# Designing a minibinder for a bacterial DsrE family protein

Target, a bacterial DsrE family protein: MKTVIVVFSDPQSGTQEALGRVVNALFLAYELKEKNRDFDLVFQGTGVRWPAELVKPEHPGHALYEAVLDHIVACGGCADVFGAGAGLAPTGIELVRDKTIPGTTGVLDLSRHLDAGHTLVTF

Starting minibinder: NRLRPKLEPVVWERHLEFAAKSLEKTGEPSHAFLDSLRRHYPDLDDATIRREAIAILREYLAEKAQ

Predicted structure:
Amino acid sequence: MKTVIVVFSDPQSGTQEALGRVVNALFLAYELKEKNRDFDLVFQGTGVRWPAELVKPEHPGHALYEAVLDHIVACGGCADVFGAGAGLAPTGIELVRDKTIPGTTGVLDLSRHLDAGHTLVTF
Amino acid sequence: NRLRPKLEPVVWERHLEFAAKSLEKTGEPSHAFLDSLRRHYPDLDDATIRREAIAILREYLAEKAQ
């Protein structure tokens, strides 16, 4: 059974809700990693902006982010649309573009997870 | 002769670092490394992906030891 944690929330909203969402997504990812479970942590939509903030050592989610970094991917087309490419480039996070959509550079296809019976949890 | 998906060098190095640590610690490549190879080589079966992943990581570890 594979769990896919998807973060859509936007750090640029500047709200405690956005912060709370990403921190709890990271906490869930950490719990799954401690249990040696199969999972991905996916940054998609405006959520692709989070890694540029999370790499900062002073960010409250930084330690959790570092602990689960080996499970992180991000949507490449979303990074292009939301201008997050420069922030993601130094992170080493793989940009996924497995769905061809005309007018985009390719996006992460969440429907493949549904087809595979994976559990999606969104933040 | 080794699989090398079309990935930026920093992304590839990160995969190698994490997956090599996983191989040394548990005897298995990380799930994330195997998933990345499957995305880039969808026609290869799981046994081939795993075998090639281990070969890549052993070569990486041997190079790092020098």

All structures and outcomes described here come from computational predictions of the binding interface, not from measurements.

## Helix 1 and the loop before it

Q: What does the binder variant F18L/D43G do, with the starting design as the baseline?

A: It is predicted to stabilize the complex and becomes the baseline. Like the phenylalanine it replaces, L18 in helix 1 packs against target L69 and D70, while loop position 43 makes no lasting contact as either residue. Binder S30 and H31 gain contacts around target D38, D70 and H71, and binder V10 and H40 lose their hold on target G92 and E94. The smaller leucine may let the binder settle differently, but neither mutation can be credited alone.

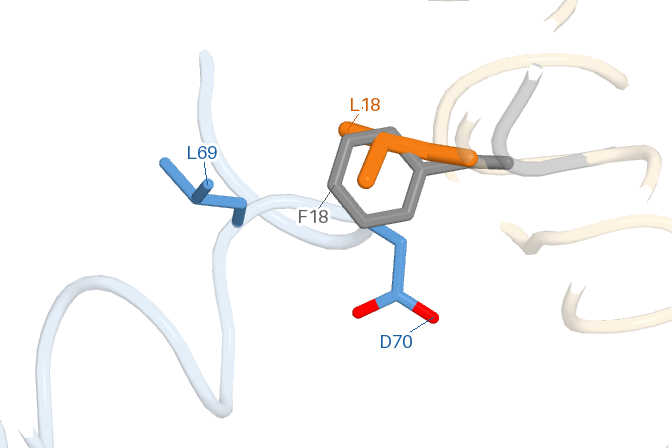
F18L beside target L69 and D70, with the old side chain in gray, the new one in orange and target residues in blue. These views use one predicted model apiece and draw its polar contacts as dashes; the text goes by what most predictions agree on, which may be fewer bonds.

Q: How does L7S/L18F compare?

A: It scores far below the baseline, with no reliable binding mode predicted. L7, in the loop before helix 1, had rested against target E94, and serine offers much less nonpolar surface. Since F18 was workable in the starting design, L7S is the likelier cause.

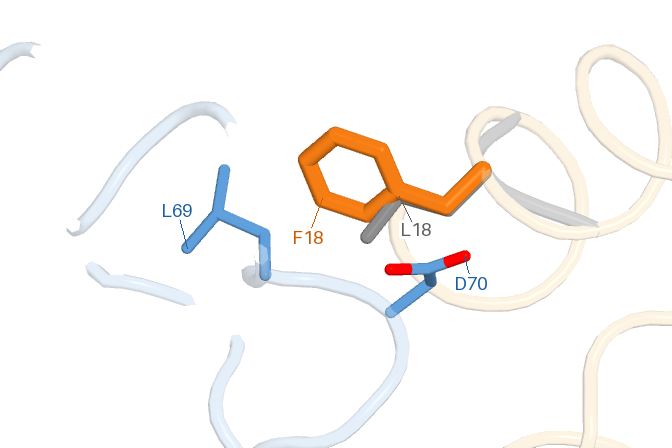
L18F near target L69 and D70, overlaid on the earlier design's pose.

Q: What happens with L7T/R14S?

A: The pair is computed to be highly unfavorable, and the binder's placement becomes uncertain. Besides the L7 contact, it removes an arginine that lay against target L69 and G92 and hydrogen-bonded to the backbone of T91. Serine is probably too short to do the same, though either mutation could be responsible.

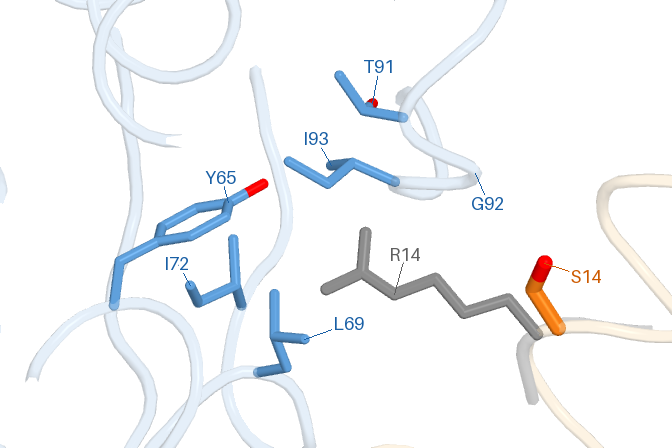
R14S near target L69, T91 and G92, overlaid on the earlier design's pose.

## Helix 2 and the target's charged residues

Q: What is the effect of R39F?

A: It is predicted to destabilize the complex severely, leaving no dependable pose. Binder R39 formed a salt bridge with target E94 and leaned on V96. Phenylalanine could supply nonpolar contact but cannot pair with a carboxylate, which suggests that the ionic interaction matters.

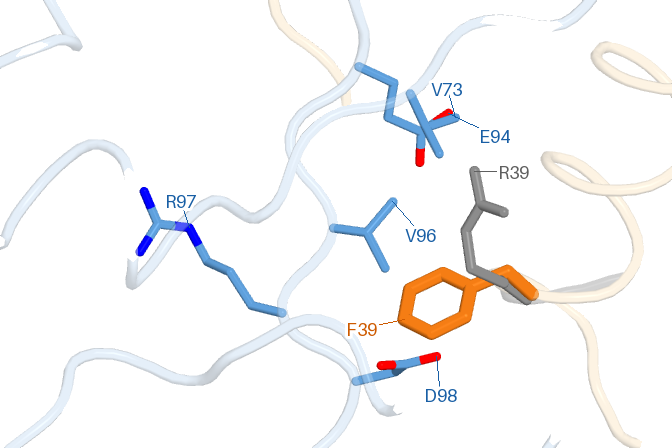
R39F near target E94 and V96, overlaid on the earlier design's pose.

Q: Where does A19S/D35R rank?

A: It ranks about level with the baseline and is not kept. Binder D35 formed a salt bridge with target K2 while sitting near the like-charged target D40. Arginine reverses this, pairing with D40 and facing the positive K2, so one compromise seems to replace another. Binder H31 also loses target D38, and position 19 has no steady contact before or after.

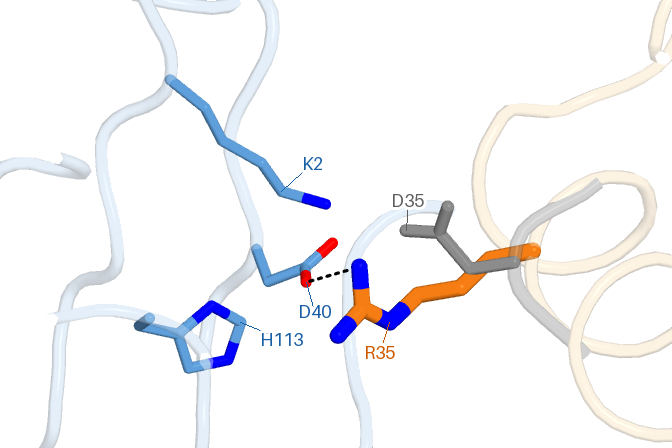
D35R with target K2, D40 and H113.

## The target loop around G92 and E94

Q: How does L7E/V10L fare?

A: It ranks far lower, and no trustworthy pose emerges. Binder V10 only grazed target A89, P90 and G92, so it had little to lose. L7E puts a negative charge where leucine met the negative target E94, making repulsion a plausible cause.

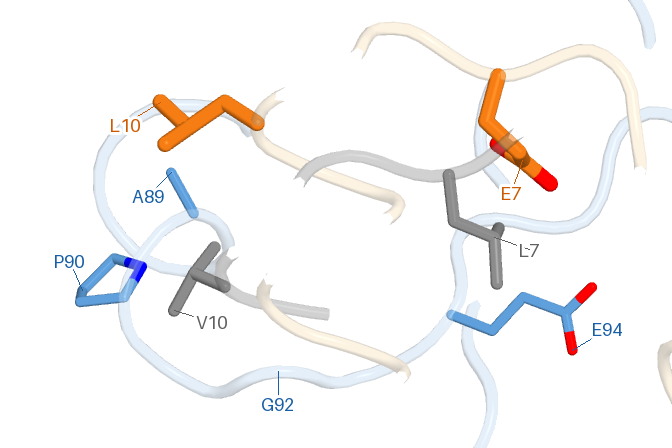
L7E and V10L with target A89, P90, G92 and E94.

Q: What follows from L7Y/H15L?

A: The variant is computed to be strongly unfavorable, with no well-defined docking. Both binder positions contacted target E94, L7 by packing and H15 by a hydrogen bond. Leucine cannot make that bond and tyrosine may be too bulky, but their effects cannot be separated.

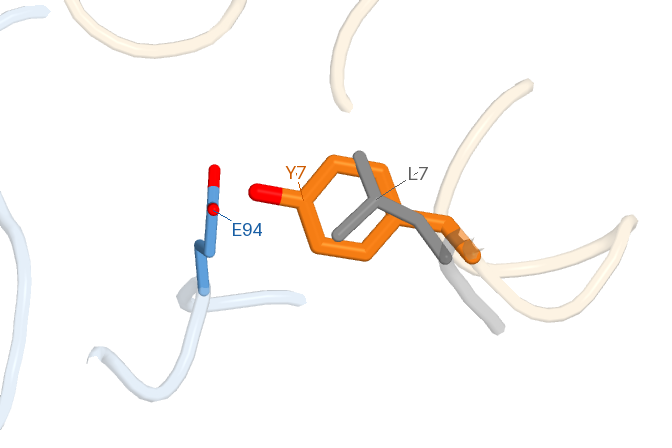
L7Y near target E94, overlaid on the earlier design's pose.

Q: What does R14Q do?

A: It scores above the baseline and is carried forward. Glutamine keeps the packing on target L69 and G92 and the hydrogen bond to the T91 backbone, and adds one to the G92 backbone. A neutral amide, able to both donate and accept hydrogen bonds, appears to suit this exposed main chain better than the longer, charged arginine.

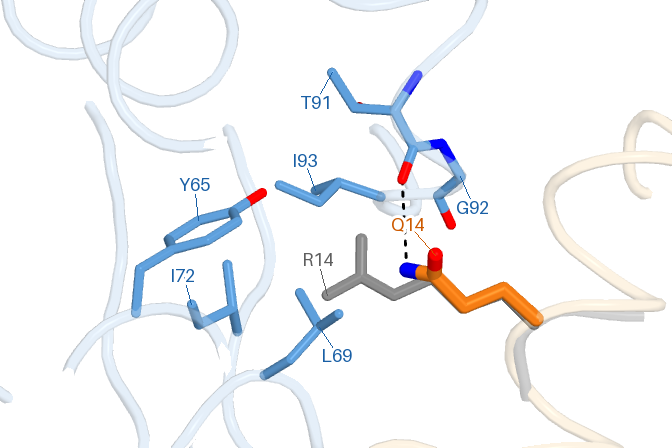
R14Q with target L69, T91, G92 and I93.

Q: How does V10P compare?

A: Its score is essentially unchanged, so valine stays. The faint contact with target A89, P90 and G92 shrinks to G92 alone. Proline often disrupts helices, but is probably tolerated here because it sits near the start of helix 1.

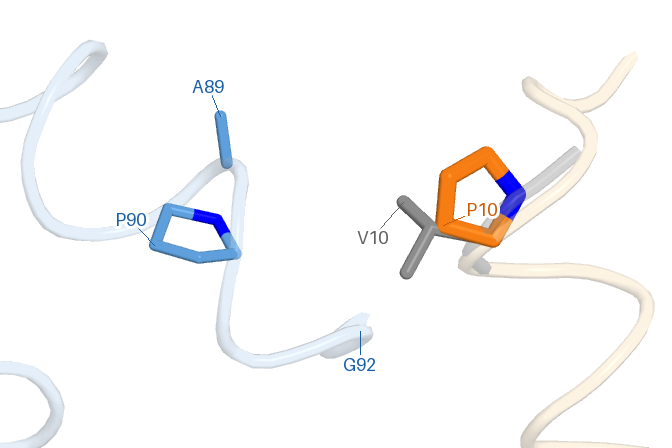
V10P beside target A89, P90 and G92.

Q: What is the outcome of H15R?

A: It is predicted to destabilize the complex greatly, and the pose is no longer credible. Binder H15 hydrogen-bonded to target E94, which arginine could in principle also do. The result suggests that histidine's size and geometry matter more here than an opposite charge.

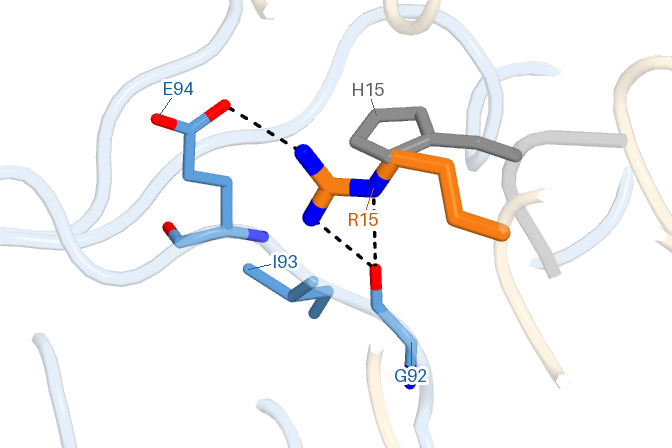
H15R with target G92, I93 and E94.

## Helices 2 and 3 and the E94 contacts

Q: How does L57A fare?

A: It ranks higher and joins the baseline. Position 57, in helix 3, has no persistent target contact as either residue, although binder H31 now packs against target F39. A small shift within the binder is possible, but the contacts do not really explain the gain.

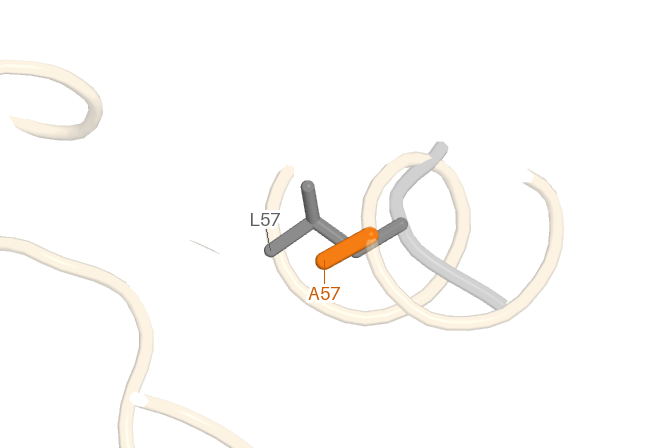
L57A, with no target residue close enough to be drawn.

Q: What happens with L7M/R39H?

A: This variant scores far below the baseline and has no convincing pose. Binder R39 had bridged to target E94 and touched V96, and histidine is shorter and mostly uncharged. That fits the R39F result, although replacing L7 against E94 may also contribute.

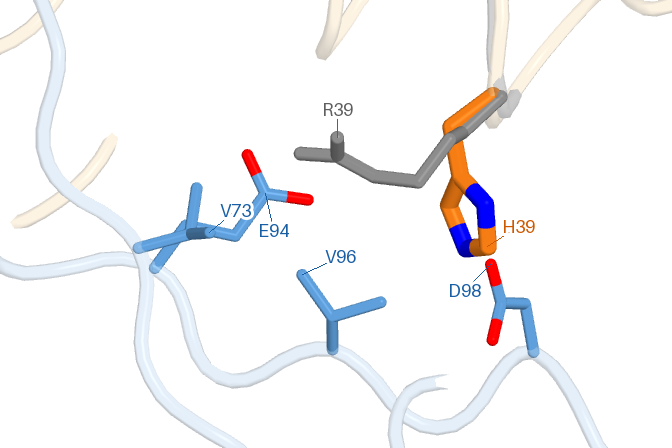
R39H near target E94 and V96, overlaid on the earlier design's pose.

Q: What is the effect of A32S/D35E?

A: The pair is computed to be favorable, and both mutations are kept. S32 retains alanine's packing and backbone-to-backbone hydrogen bond with target D70, and adds a bond to that residue's backbone, presumably through its hydroxyl. E35 preserves the salt bridge with target K2, though it lies near the like-charged D38 as well as D40. The added hydrogen bond is an appealing explanation, but neither mutation is tested alone.

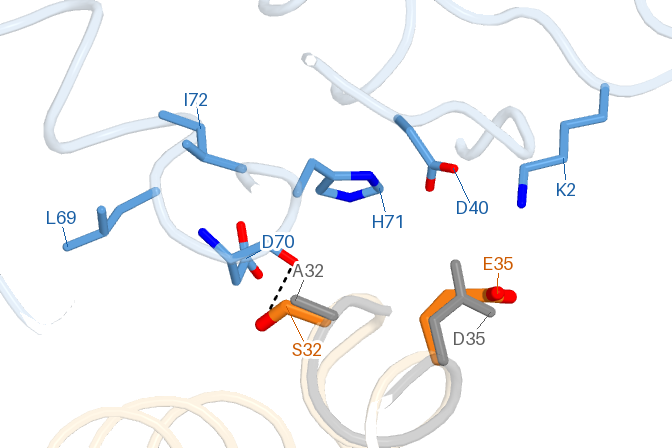
A32S and D35E with target K2, D40, D70 and H71.

Q: Where does L7K/H40F rank?

A: It ranks far lower, with the binder's position unresolved. Binder H40 only brushed target E94, whereas L7 packed against it. Lysine might be expected to attract E94, but any such benefit fails to offset losing leucine, adding a phenylalanine near the carboxylate, or both.

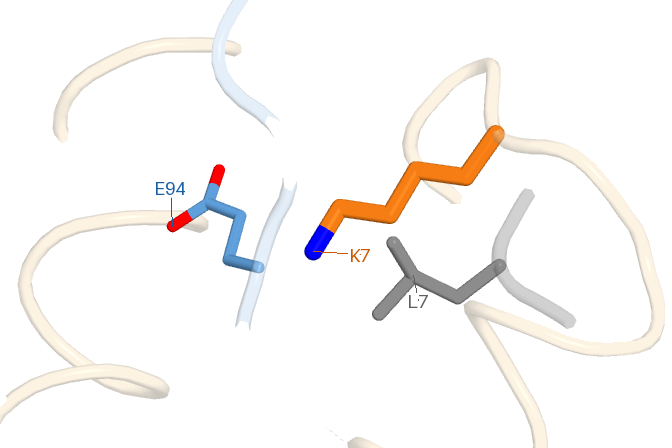
L7K beside target E94.

## The target loops around D70 and G92

Q: What does Q14R/H31P do?

A: It is predicted to destabilize the complex substantially. R14 keeps only the packing on target G92, losing glutamine's backbone hydrogen bonds and its L69 contact. Binder H31 had hydrogen-bonded to target D40 and the F39 backbone and packed on F39 and H71, while proline, which has no donor, keeps only H71. New packing by binder S30 and S32 does not compensate, and both mutations probably share the cost.

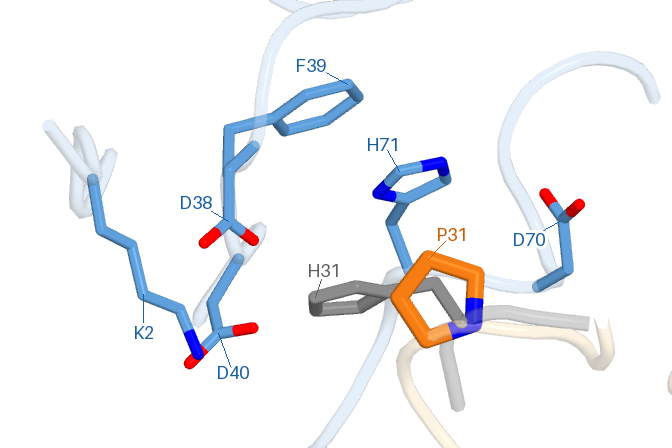
H31P with target F39, D40 and H71.

Q: How does L7M/V11L compare?

A: It is computed to be very unfavorable, yielding no reliable complex. Binder V11 sat against target G92, I93 and E94, with L7 also on E94. Both replacements remain hydrophobic, so shape may be the problem, though it is unclear at which position.

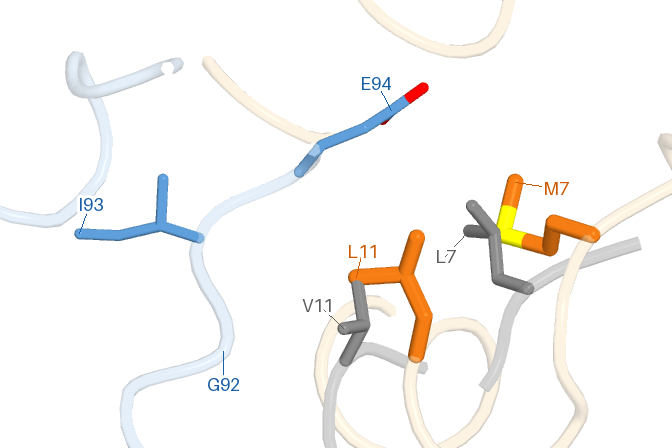
V11L and L7M with target G92, I93 and E94.

Q: What follows from S30R?

A: The score falls far below the baseline. This binder loop residue goes from skimming target D70 to packing on it, without forming a salt bridge. Meanwhile binder L7 loses target E94 and V11 loses G92 and I93, suggesting that the large side chain levers the binder away from its other contacts.

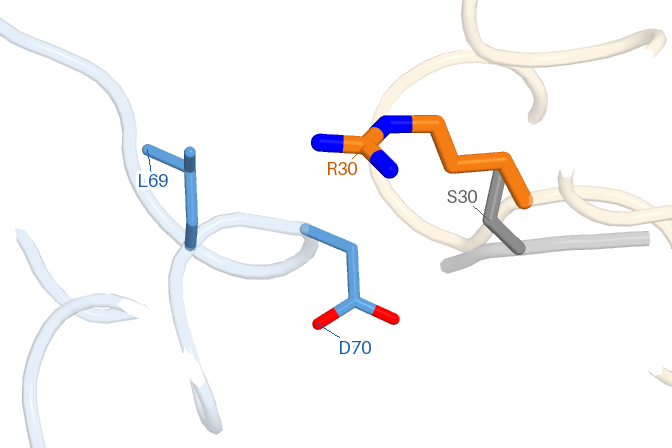
S30R beside target L69 and D70.

Q: What is the outcome of V10L?

A: It scores about the same as the baseline and is not adopted. Leucine turns valine's glancing contacts into packing on target P90 and G92, to no evident benefit. This tolerance points to L7E as the problem in L7E/V10L, although the baseline has changed since.

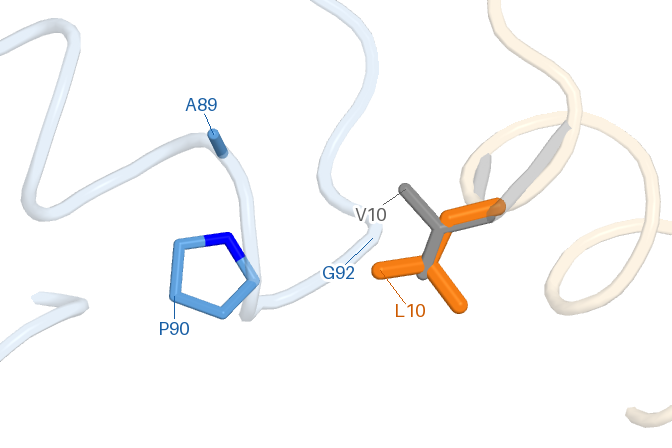
V10L beside target A89, P90 and G92.

Q: How does S32H fare?

A: It ranks lower, so serine remains. Histidine keeps the hydrogen bonds and packing with target D70 and adds contact with H71, while binder E35 no longer sits close to target D40. These contacts do not account for the decline, though the ring may fit less comfortably than a small side chain.

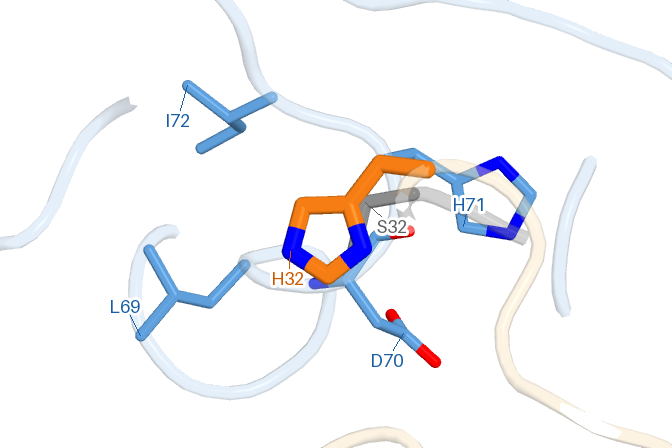
S32H with target L69, D70, H71 and I72.

## The whole interface

The best design carries R14Q, F18L, A32S, D35E, D43G and L57A. It scores far above the starting design, and its interface is predicted with confidence.

Final minibinder: NRLRPKLEPVVWEQHLELAAKSLEKTGEPSHSFLESLRRHYPGLDDATIRREAIAIAREYLAEKAQ

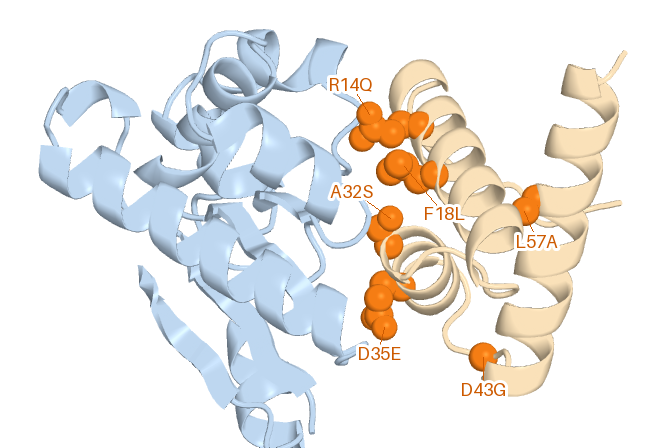
The final complex, with the target in pale blue, the binder in pale orange and side chains that differ from the start as orange spheres.

The predictions favor a binder that surrounds target E94, with L7 and V11 packing against it, H15 and S36 hydrogen-bonding to it, and R39 forming a salt bridge. Replacing H15 with arginine or R39 with phenylalanine is enough to lose the modelled pose. Every variant that alters L7 also loses it, although L7 is never changed alone.

Elsewhere, the predictions favor modestly sized side chains that meet the target's backbone: glutamine at binder position 14 for target T91 and G92, histidine at 31 for F39, and serine at 32 for D70. Leucine at 18 covers target L69, and an acid at 35 pairs with target K2, though both arrive alongside other mutations. Binder position 10 is permissive, and alanine is preferred to leucine at 57, away from the interface.

The computed results argue against bulk at binder positions 30 and 32, and against adding arginine or lysine merely because a target acid is nearby.